Nanobody variants against a glutaredoxin domain-containing protein

The target is a glutaredoxin domain-containing protein from Mesangiospermae: MDRVMKMASERAVVIFTLSSCCMCHTVTRLFCDLGVNALVHELDQDPRGKEMERALLKLLGRGPPVPAVFIGGKLVGGTNKIMSLHLGGELIPMLKNAGALWL

The starting nanobody, numbered sequentially along its chain: QWQLVESGGGLVQAGGSLRLSCTASGFTVRDRHHGWYRQTAGNEREWVAFIDLRGGVAYADSVKGRFTISRDNAKNTVYLQMNSLKPEDTAVYYCAAYSTRYGRSSWGQGTPVTVSS

In silico complex, binder last:
């Protein structure tokens, strides 16, 4: 829990992923397309990755533990939430409010 | 000016298939992110599927493995192929488009799908 929250605060947008997760790639590309320089953390490359996966599963409640997206140090959600916000036109305002977009 | 028109909905038996179409006018589907939502009576919209500029896709857990989103740039149309339909899939299906250039999302009027048991 503490490691996840510490790393989630390191940048305006932080995305926890696994290298085998195809929806993680799609979500990461979404932020790139929006012009966001997100910090992407691959859990399978972290010696504490299993601990962090368990923490993310607990925080998200349901579904897979990745992708897990933090904006402004706060958990926003996984794939379902991010895609809902994006297609609904709500993601850009959220990113601007967190200082992740400069325009 | 920007319009999305859904079609292909209807009544189908459980286990059946439907293909929804979403045709764009006033813009091209090539340059946009697209998705599908669905809404049951008395409930909020539920995100279903997403396709990015490069064909990267994502699906809600409830439809993963059964639904496929695709894009046909020549027809300016995005599709949702729905297989192994269940009564729980009964909803009005809306397609959406998002433009990063204009910061704008657009929605269609919806196409109803009823899956009978």
């Amino acid at each position: 829990m503490d490691r996840v929250m510490k790393m989630a605060s390191e940048r305006a947008v932080v995305i926890f992923t696994l290298s085998s997760c195809c929806m993680c790639h799609t979500v990461t590309r979404l932020f790139c397309d929006l012009g966001v320089n997100a910090l992407v953390h691959e859990l399978d490359q972290d010696p504490r990755g299993k601990e962090m996966e368990r923490a993310l599963l607990k925080l998200l409640g349901r579904g897979p533990p990745v992708p897990a997206v933090f904006i402004g140090g706060k958990l926003v959600g996984g794939t379902n939430k991010i895609m809902s916000l994006h297609l609904g036109g709500e993601l850009i305002p959220m990113l601007k409010n967190a200082g992740a977009l400069w325009l | 000016q920007w319009q999305l028109v859904e079609s292909g909905g209807g009544l189908v038996q459980a286990g059946g298939s439907l293909r929804l179409s979403c045709t764009a006018s006033g813009f091209t589907v090539r340059d946009r992110h697209h998705g599908w939502y669905r809404q049951t009576a008395g409930n909020e919209r539920e995100w279903v599927a997403f396709i990015d500029l490069r064909g990267g896709v994502a699906y809600a857990d409830s439809v993963k493995g059964r639904f496929t989103i695709s894009r046909d740039n020549a027809k300016n149309t995005v599709y949702l192929q729905m297989n192994s339909l269940k009564p729980e899939d009964t909803a009005v299906y809306y397609c959406a488009a998002y433009s990063t250039r204009y910061g704008r999302s657009s929605w269609g009027q919806g196409t109803p799908v009823t899956v009978s048991s």

All structures and binding changes here come from computational prediction, and none is measured.

1. Q: Would Tyr98→Asp in CDR3 be a step backward for this binder? A: Yes, predicted binding worsens sharply. In the starting design, our first baseline, Tyr98 rests against the target's His86. With aspartate there, the model cannot place the binder with confidence. A short, charged side chain is probably a poor substitute for an aromatic ring against that histidine, and Tyr98 stays.

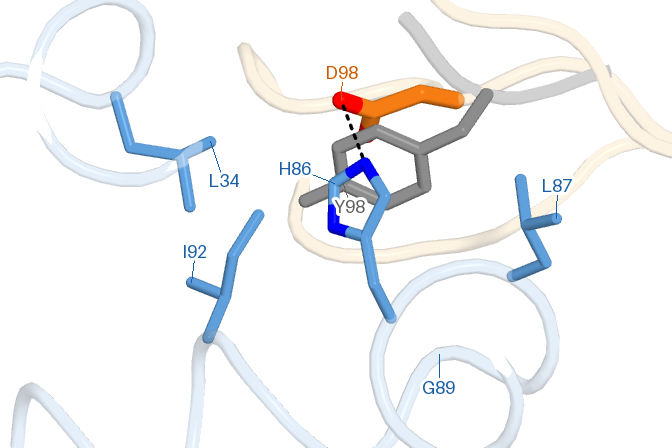
Tyr98→Asp near target His86, Leu87 and Gly89, with the old side chain in gray, the new one in orange and target residues in blue. In every panel, a dashed line is a polar contact in that particular model; the discussion ignores those that don't recur across predictions.

2. Q: I'm worried Arg54→Asn in CDR2 might hurt binding. Should I be? A: Yes, binding is predicted to worsen. Arg54 forms a salt bridge with the target's Asp33 and lies against its Arg29, despite their shared positive charge. Asparagine loses the bridge and only grazes Arg29, which suggests that length and positive charge both suit this spot. The baseline keeps arginine.

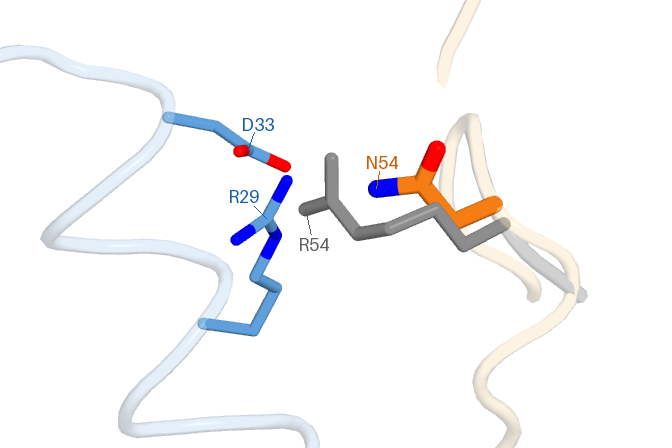
Arg54→Asn beside target Arg29 and Asp33.

3. Q: Is the Ala58→Ile variant, edited in CDR2, predicted to bind the target more strongly? A: No, it is predicted to bind far more weakly. Alanine's methyl group sits against Met23 on a target helix, while the isoleucine variant has no reliable docked arrangement. The likely reading is that a branched side chain needs more room than this site offers. The edit is dropped.

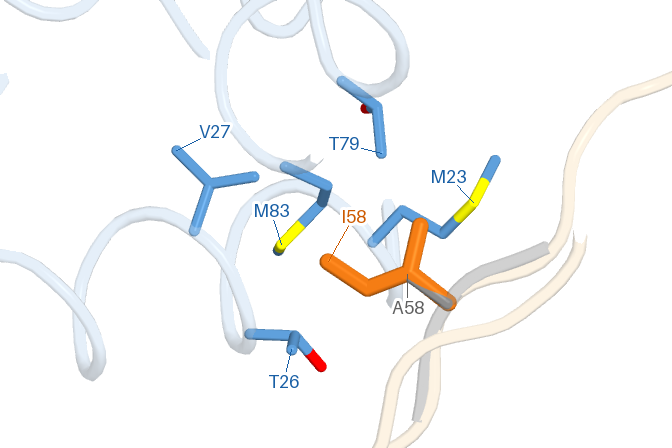
Ala58→Ile laid onto the baseline's pose, with target Met23, Thr26, Val27, Thr79 and Met83.

4. Q: If we make Ser105→Phe in CDR3, do we lose affinity? A: Yes, predicted affinity falls steeply. Ser105 only brushes the target's Leu87, Gly88 and Gly89, yet with phenylalanine the binder's position becomes uncertain. Glycines expose mostly backbone, so there may be no pocket here to receive a large ring. Serine remains.

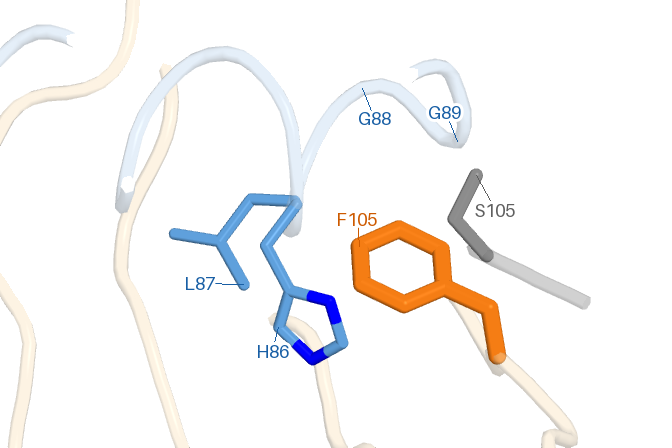
Ser105→Phe next to target His86, Leu87, Gly88 and Gly89.

5. Q: In the computational model, does Phe50→Met in CDR2 tighten or loosen the complex with the target? A: It loosens the modelled complex greatly. Phe50 nestles among the target's Thr26, Met83, His86 and Leu87, and no convincing complex emerges with methionine. Both side chains are hydrophobic, so the ring's shape and rigidity probably matter as well. The baseline is unchanged.

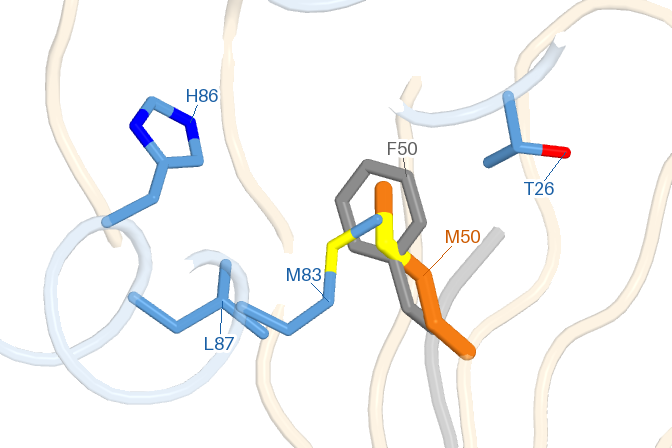
Phe50→Met among target Thr26, Met83, His86 and Leu87.

6. Q: Would Ser105→Met in CDR3 set this binder back? A: Yes, predicted binding is much worse. Serine's light touch on target Leu87, Gly88 and Gly89 again gives way to an unsettled complex. Flexible methionine fares poorly just as rigid phenylalanine does, which points to a need for something small or polar here. Ser105 is kept.

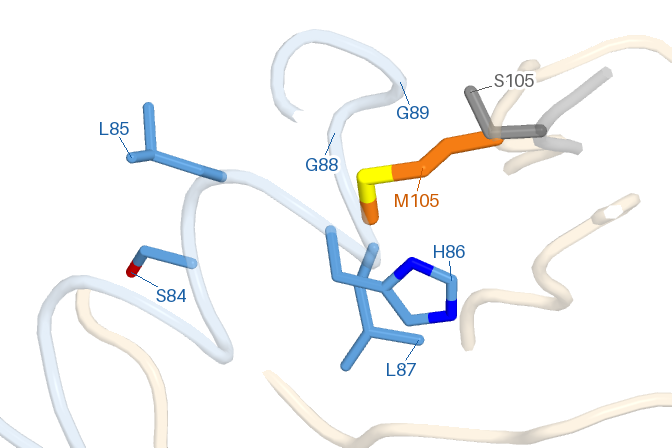
Ser105→Met overlaid on the baseline's pose, along the target stretch from Ser84 to Gly89.

7. Q: Should I worry that Val57→Tyr in CDR2 might damage binding? A: Yes, binding is expected to weaken. Val57 hydrogen-bonds to the target's Thr26 through its backbone, and the tyrosine variant cannot be docked with confidence. Tyrosine has the same backbone groups, so that contact alone does not explain the loss. Valine stays.

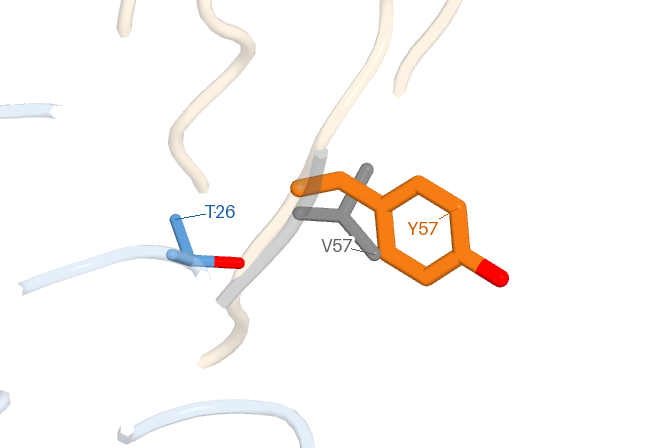
Val57→Tyr beside target Thr26.

8. Q: Is the Tyr59→Trp variant, edited in CDR2, predicted to bind more strongly? A: Yes, it appears stronger in the model. Tyr59 hardly reaches the target's Met23, whereas tryptophan lies against both Cys22 and Met23. Its broader ring plausibly covers these sulfur-containing side chains better. Elsewhere, the binder's Ser105 gains a hydrogen bond to the backbone of target Gly89. This variant becomes the baseline.

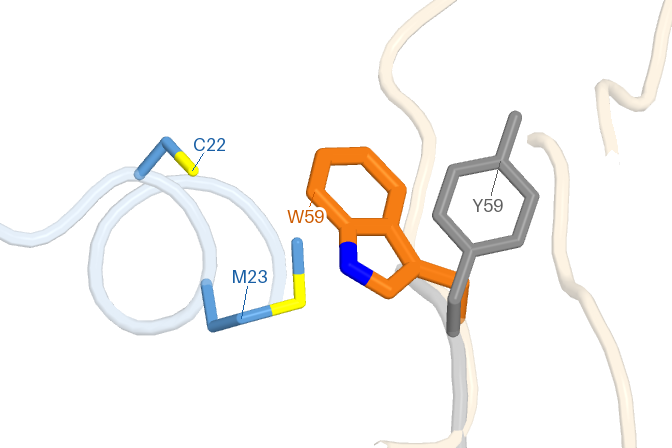
Tyr59→Trp with target Cys22 and Met23.

9. Q: If we make Tyr98→Trp in CDR3, do we give up affinity? A: Yes, computed affinity drops a long way. In the current baseline, Tyr98 contacts the target's His86 and Gly89. With tryptophan, the model finds no dependable way to seat the binder. Being aromatic is evidently not enough, and the double ring may be too large. Tyr98 is retained.

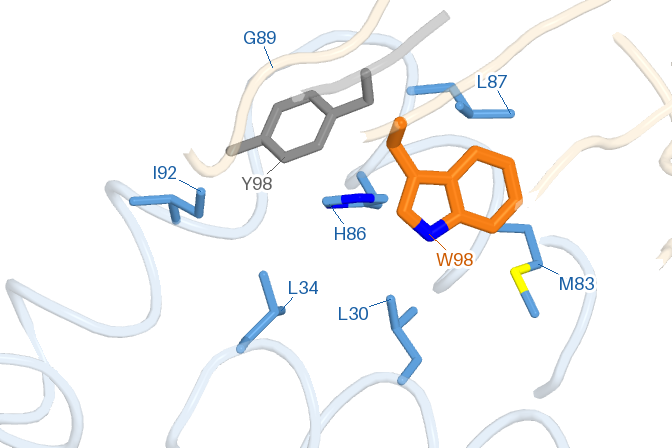
Tyr98→Trp amid target residues including Leu34, His86, Gly89 and Ile92.

10. Q: In the model, does Tyr98→Phe in CDR3 tighten or loosen the complex? A: Neither; the modelled complex holds about as well as before. Phenylalanine stays against target His86 and trades the Gly89 contact for Ile92, while the binder's His33 picks up packing on target Asp33. The single six-membered ring seems to be what counts, with the hydroxyl dispensable. With no clear gain, the baseline keeps tyrosine.

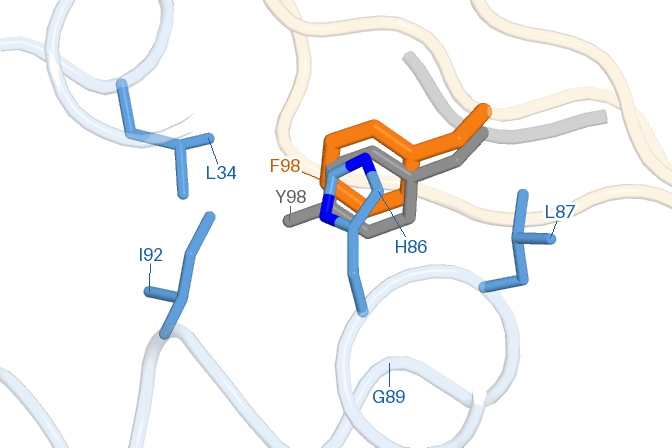
Tyr98→Phe near target His86, Gly89 and Ile92.

11. Q: Would Arg54→Ile in CDR2 be a step backward? A: Yes, predicted binding worsens. Isoleucine still leans on the target's Arg29 but cannot form arginine's salt bridge to Asp33. Elsewhere on the binder, His33 gains packing on target Asp33, Asp52 no longer sits near that like charge, and Tyr98 loses touch with target Gly89. Packing on Arg29 apparently cannot replace what arginine offers, and the edit is set aside.

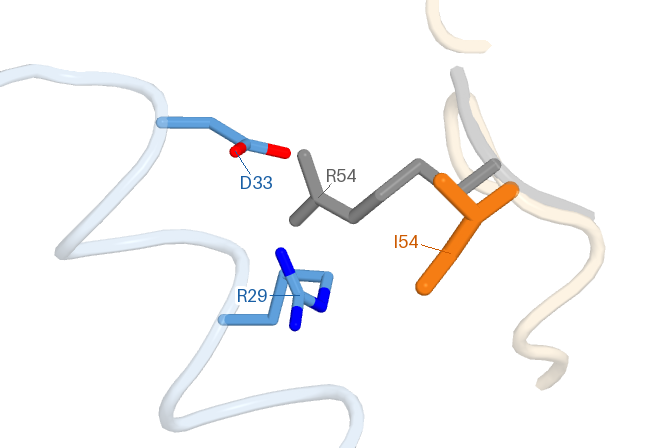
Arg54→Ile alongside target Arg29 and Asp33.

12. Q: I'm worried Thr100→Ile in CDR3 might wreck binding. Should I be? A: No, it is predicted to enhance it. Thr100 makes only glancing contact with the target's Asp33 and Leu34, and isoleucine settles against both. It keeps threonine's branched shape while replacing the hydroxyl with a longer nonpolar arm, which probably suits the leucine. Ile100 joins Trp59 in the baseline.

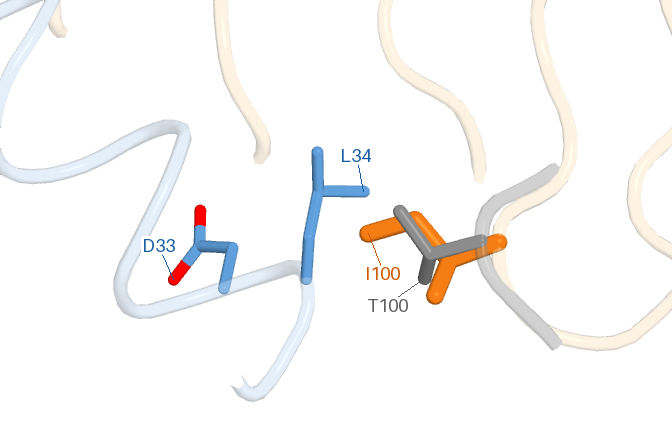
Thr100→Ile with target Asp33 and Leu34.

13. Q: Is the Phe50→Tyr variant, edited in CDR2, predicted to bind more strongly? A: No, the prediction is comparable. Tyrosine keeps the contacts with target Thr26, Met83 and Leu87 but gives up His86. The binder's His33 gains packing on target Asp33, its Tyr37 gains a hydrogen bond to the backbone of target Gly88, and its Ala58 loses contact with target Thr26. These shifts may roughly cancel. Phe50 stays.

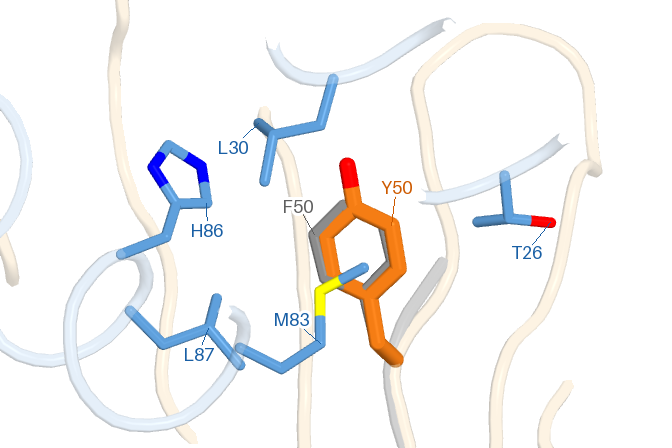
Phe50→Tyr surrounded by target Thr26, Leu30, Met83, His86 and Leu87.

14. Q: If we make Arg54→Trp in CDR2, do we lose affinity? A: Yes, predicted affinity falls. Tryptophan rests on target Arg29 as arginine does, without the like charge, while the binder's Ala58 loses contact with target Thr26. This baseline's model shows no salt bridge from Arg54, so the contacts explain little, although a positive charge near target Asp33 may still help. Arginine is kept.

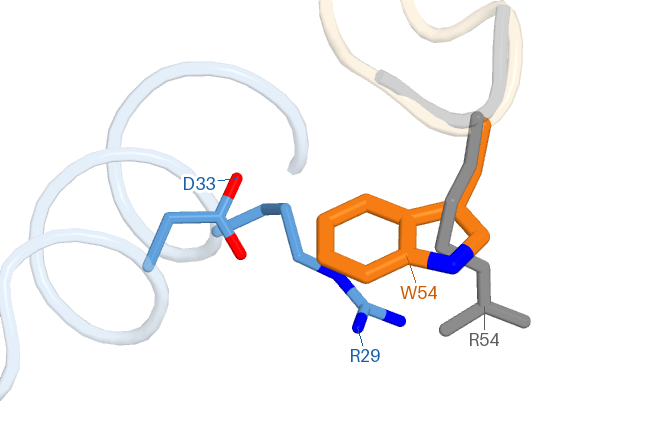
Arg54→Trp near target Arg29 and Asp33.

15. Q: Does Ala58→Leu in CDR2 tighten or loosen the computed complex? A: It loosens the computed complex severely. Alanine touches target Met23 and Thr26, and leucine adds Val27, Thr79 and Met83. The binder's Tyr37 also gains a hydrogen bond to the backbone of target Met83. However, binder His33 loses its hydrogen bond to target Asp33 and its packing on His86, and binder Val57 loses its backbone bond to Thr26. The extra bulk probably wedges the surfaces out of alignment, so Ala58 remains.

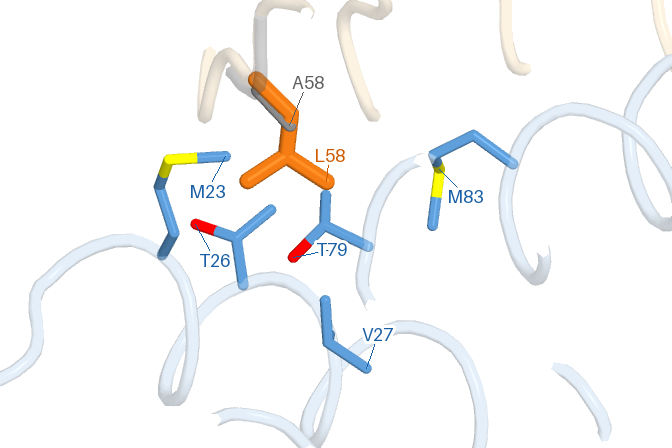
Ala58→Leu among target Met23, Thr26, Val27, Thr79 and Met83.

16. Q: Would Gly103→Glu in CDR3 be a step backward for this binder? A: No, it is a predicted step forward. Gly103 has no consistent contact with the target. Glutamate reaches across to lie against target Ile92 and form a salt bridge with Lys96. The gain plausibly comes from pairing opposite charges while the side chain's carbon stem covers nonpolar surface. Glu103 enters the baseline.

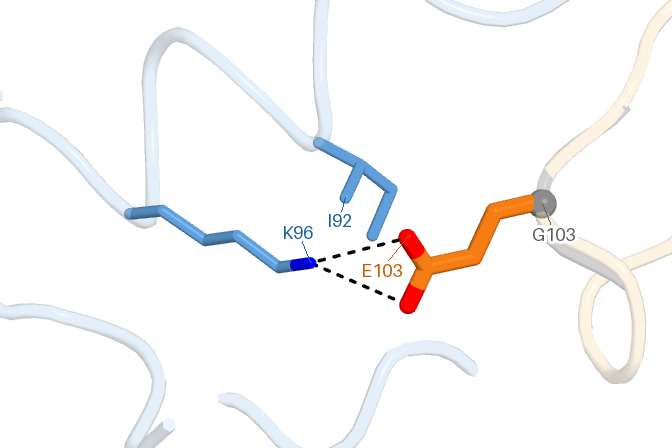
Gly103→Glu with target Ile92 and Lys96.

17. Q: Should I be worried that Gly55→Lys in CDR2 might spoil binding? A: No, it seems to leave predicted binding alone. Gly55 just skims the target's Arg29, and lysine finds no lasting partner. The binder's Asp52 loses its salt bridge with Arg29 at little apparent cost, suggesting that this bridge is not essential. The baseline keeps glycine.

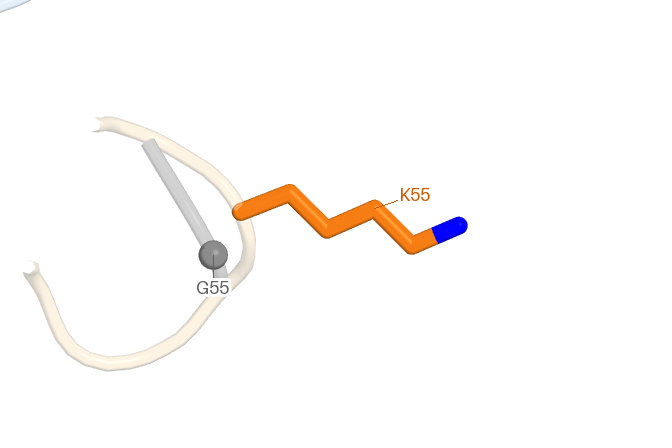
Gly55→Lys, with no target residue close enough to be drawn.

18. Q: Is the Phe50→Trp variant, edited in CDR2, predicted to bind more strongly? A: No, it is predicted to bind much more weakly. Tryptophan retains target Met83, His86 and Leu87 but exchanges Thr26 for Leu30. The binder's Tyr98 gains contact with target Ile92, and its Asp52 loses the bridge to target Arg29. That bridge seems expendable in variant 17, so an oversized ring is the likelier cause. Phe50 stays.

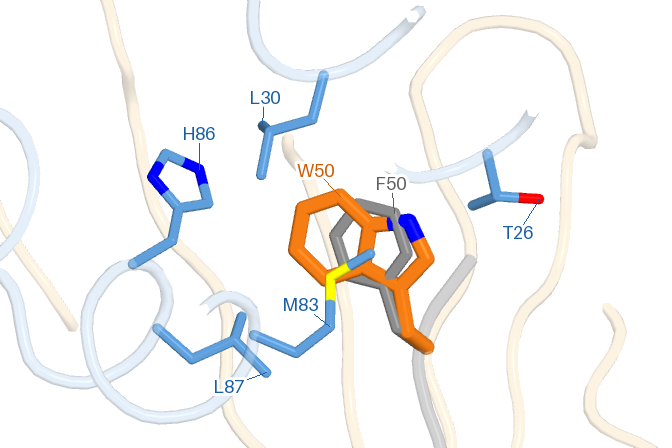
Phe50→Trp amid target Thr26, Leu30, Met83, His86 and Leu87.

The best design overall carries Tyr59→Trp, Thr100→Ile and Gly103→Glu. Its interface is modelled with confidence, and it is predicted to bind far better than the starting nanobody.

Its sequence is: QWQLVESGGGLVQAGGSLRLSCTASGFTVRDRHHGWYRQTAGNEREWVAFIDLRGGVAWADSVKGRFTISRDNAKNTVYLQMNSLKPEDTAVYYCAAYSIRYERSSWGQGTPVTVSS

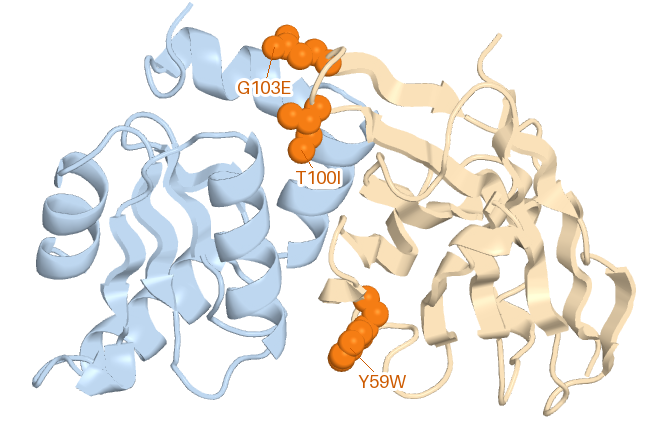
The whole final complex, with the target in pale blue, the binder in pale orange and the side chains that differ from the start as orange spheres.

So what does this target want from a binder? The predictions favor an aromatic core laid against its helices, especially around target Met83, His86 and Leu87. Binder positions 50 and 98 each do best with a single six-membered ring, either phenylalanine or tyrosine. Around them, the binder's His33 hydrogen-bonds to target His86, framework Tyr37 bonds to the backbone of target Ser84, and framework Trp47 covers target Thr79, Asn80, Met83 and Ser84. No variant tests those three binder residues.

Beyond that core, the predictions favor side chains that reach a chemically matching partner: tryptophan at 59 for target Cys22 and Met23, isoleucine at 100 for target Leu34, and glutamate at 103 for target Ile92 and Lys96. At binder position 54, near target Arg29 and Asp33, arginine is preferred over every neutral replacement tried.

The predictions also favor keeping the binder's Ala58 and Ser105 small and leaving Val57 in place, which preserves backbone hydrogen bonding at target Thr26, Leu87 and Gly89. The edits to avoid are bulky hydrophobic residues at 58 or 105, tyrosine at 57, tryptophan at 50 or 98, and swapping those rings for methionine at 50 or aspartate at 98. Added contact appears to help only where the surface has room for it.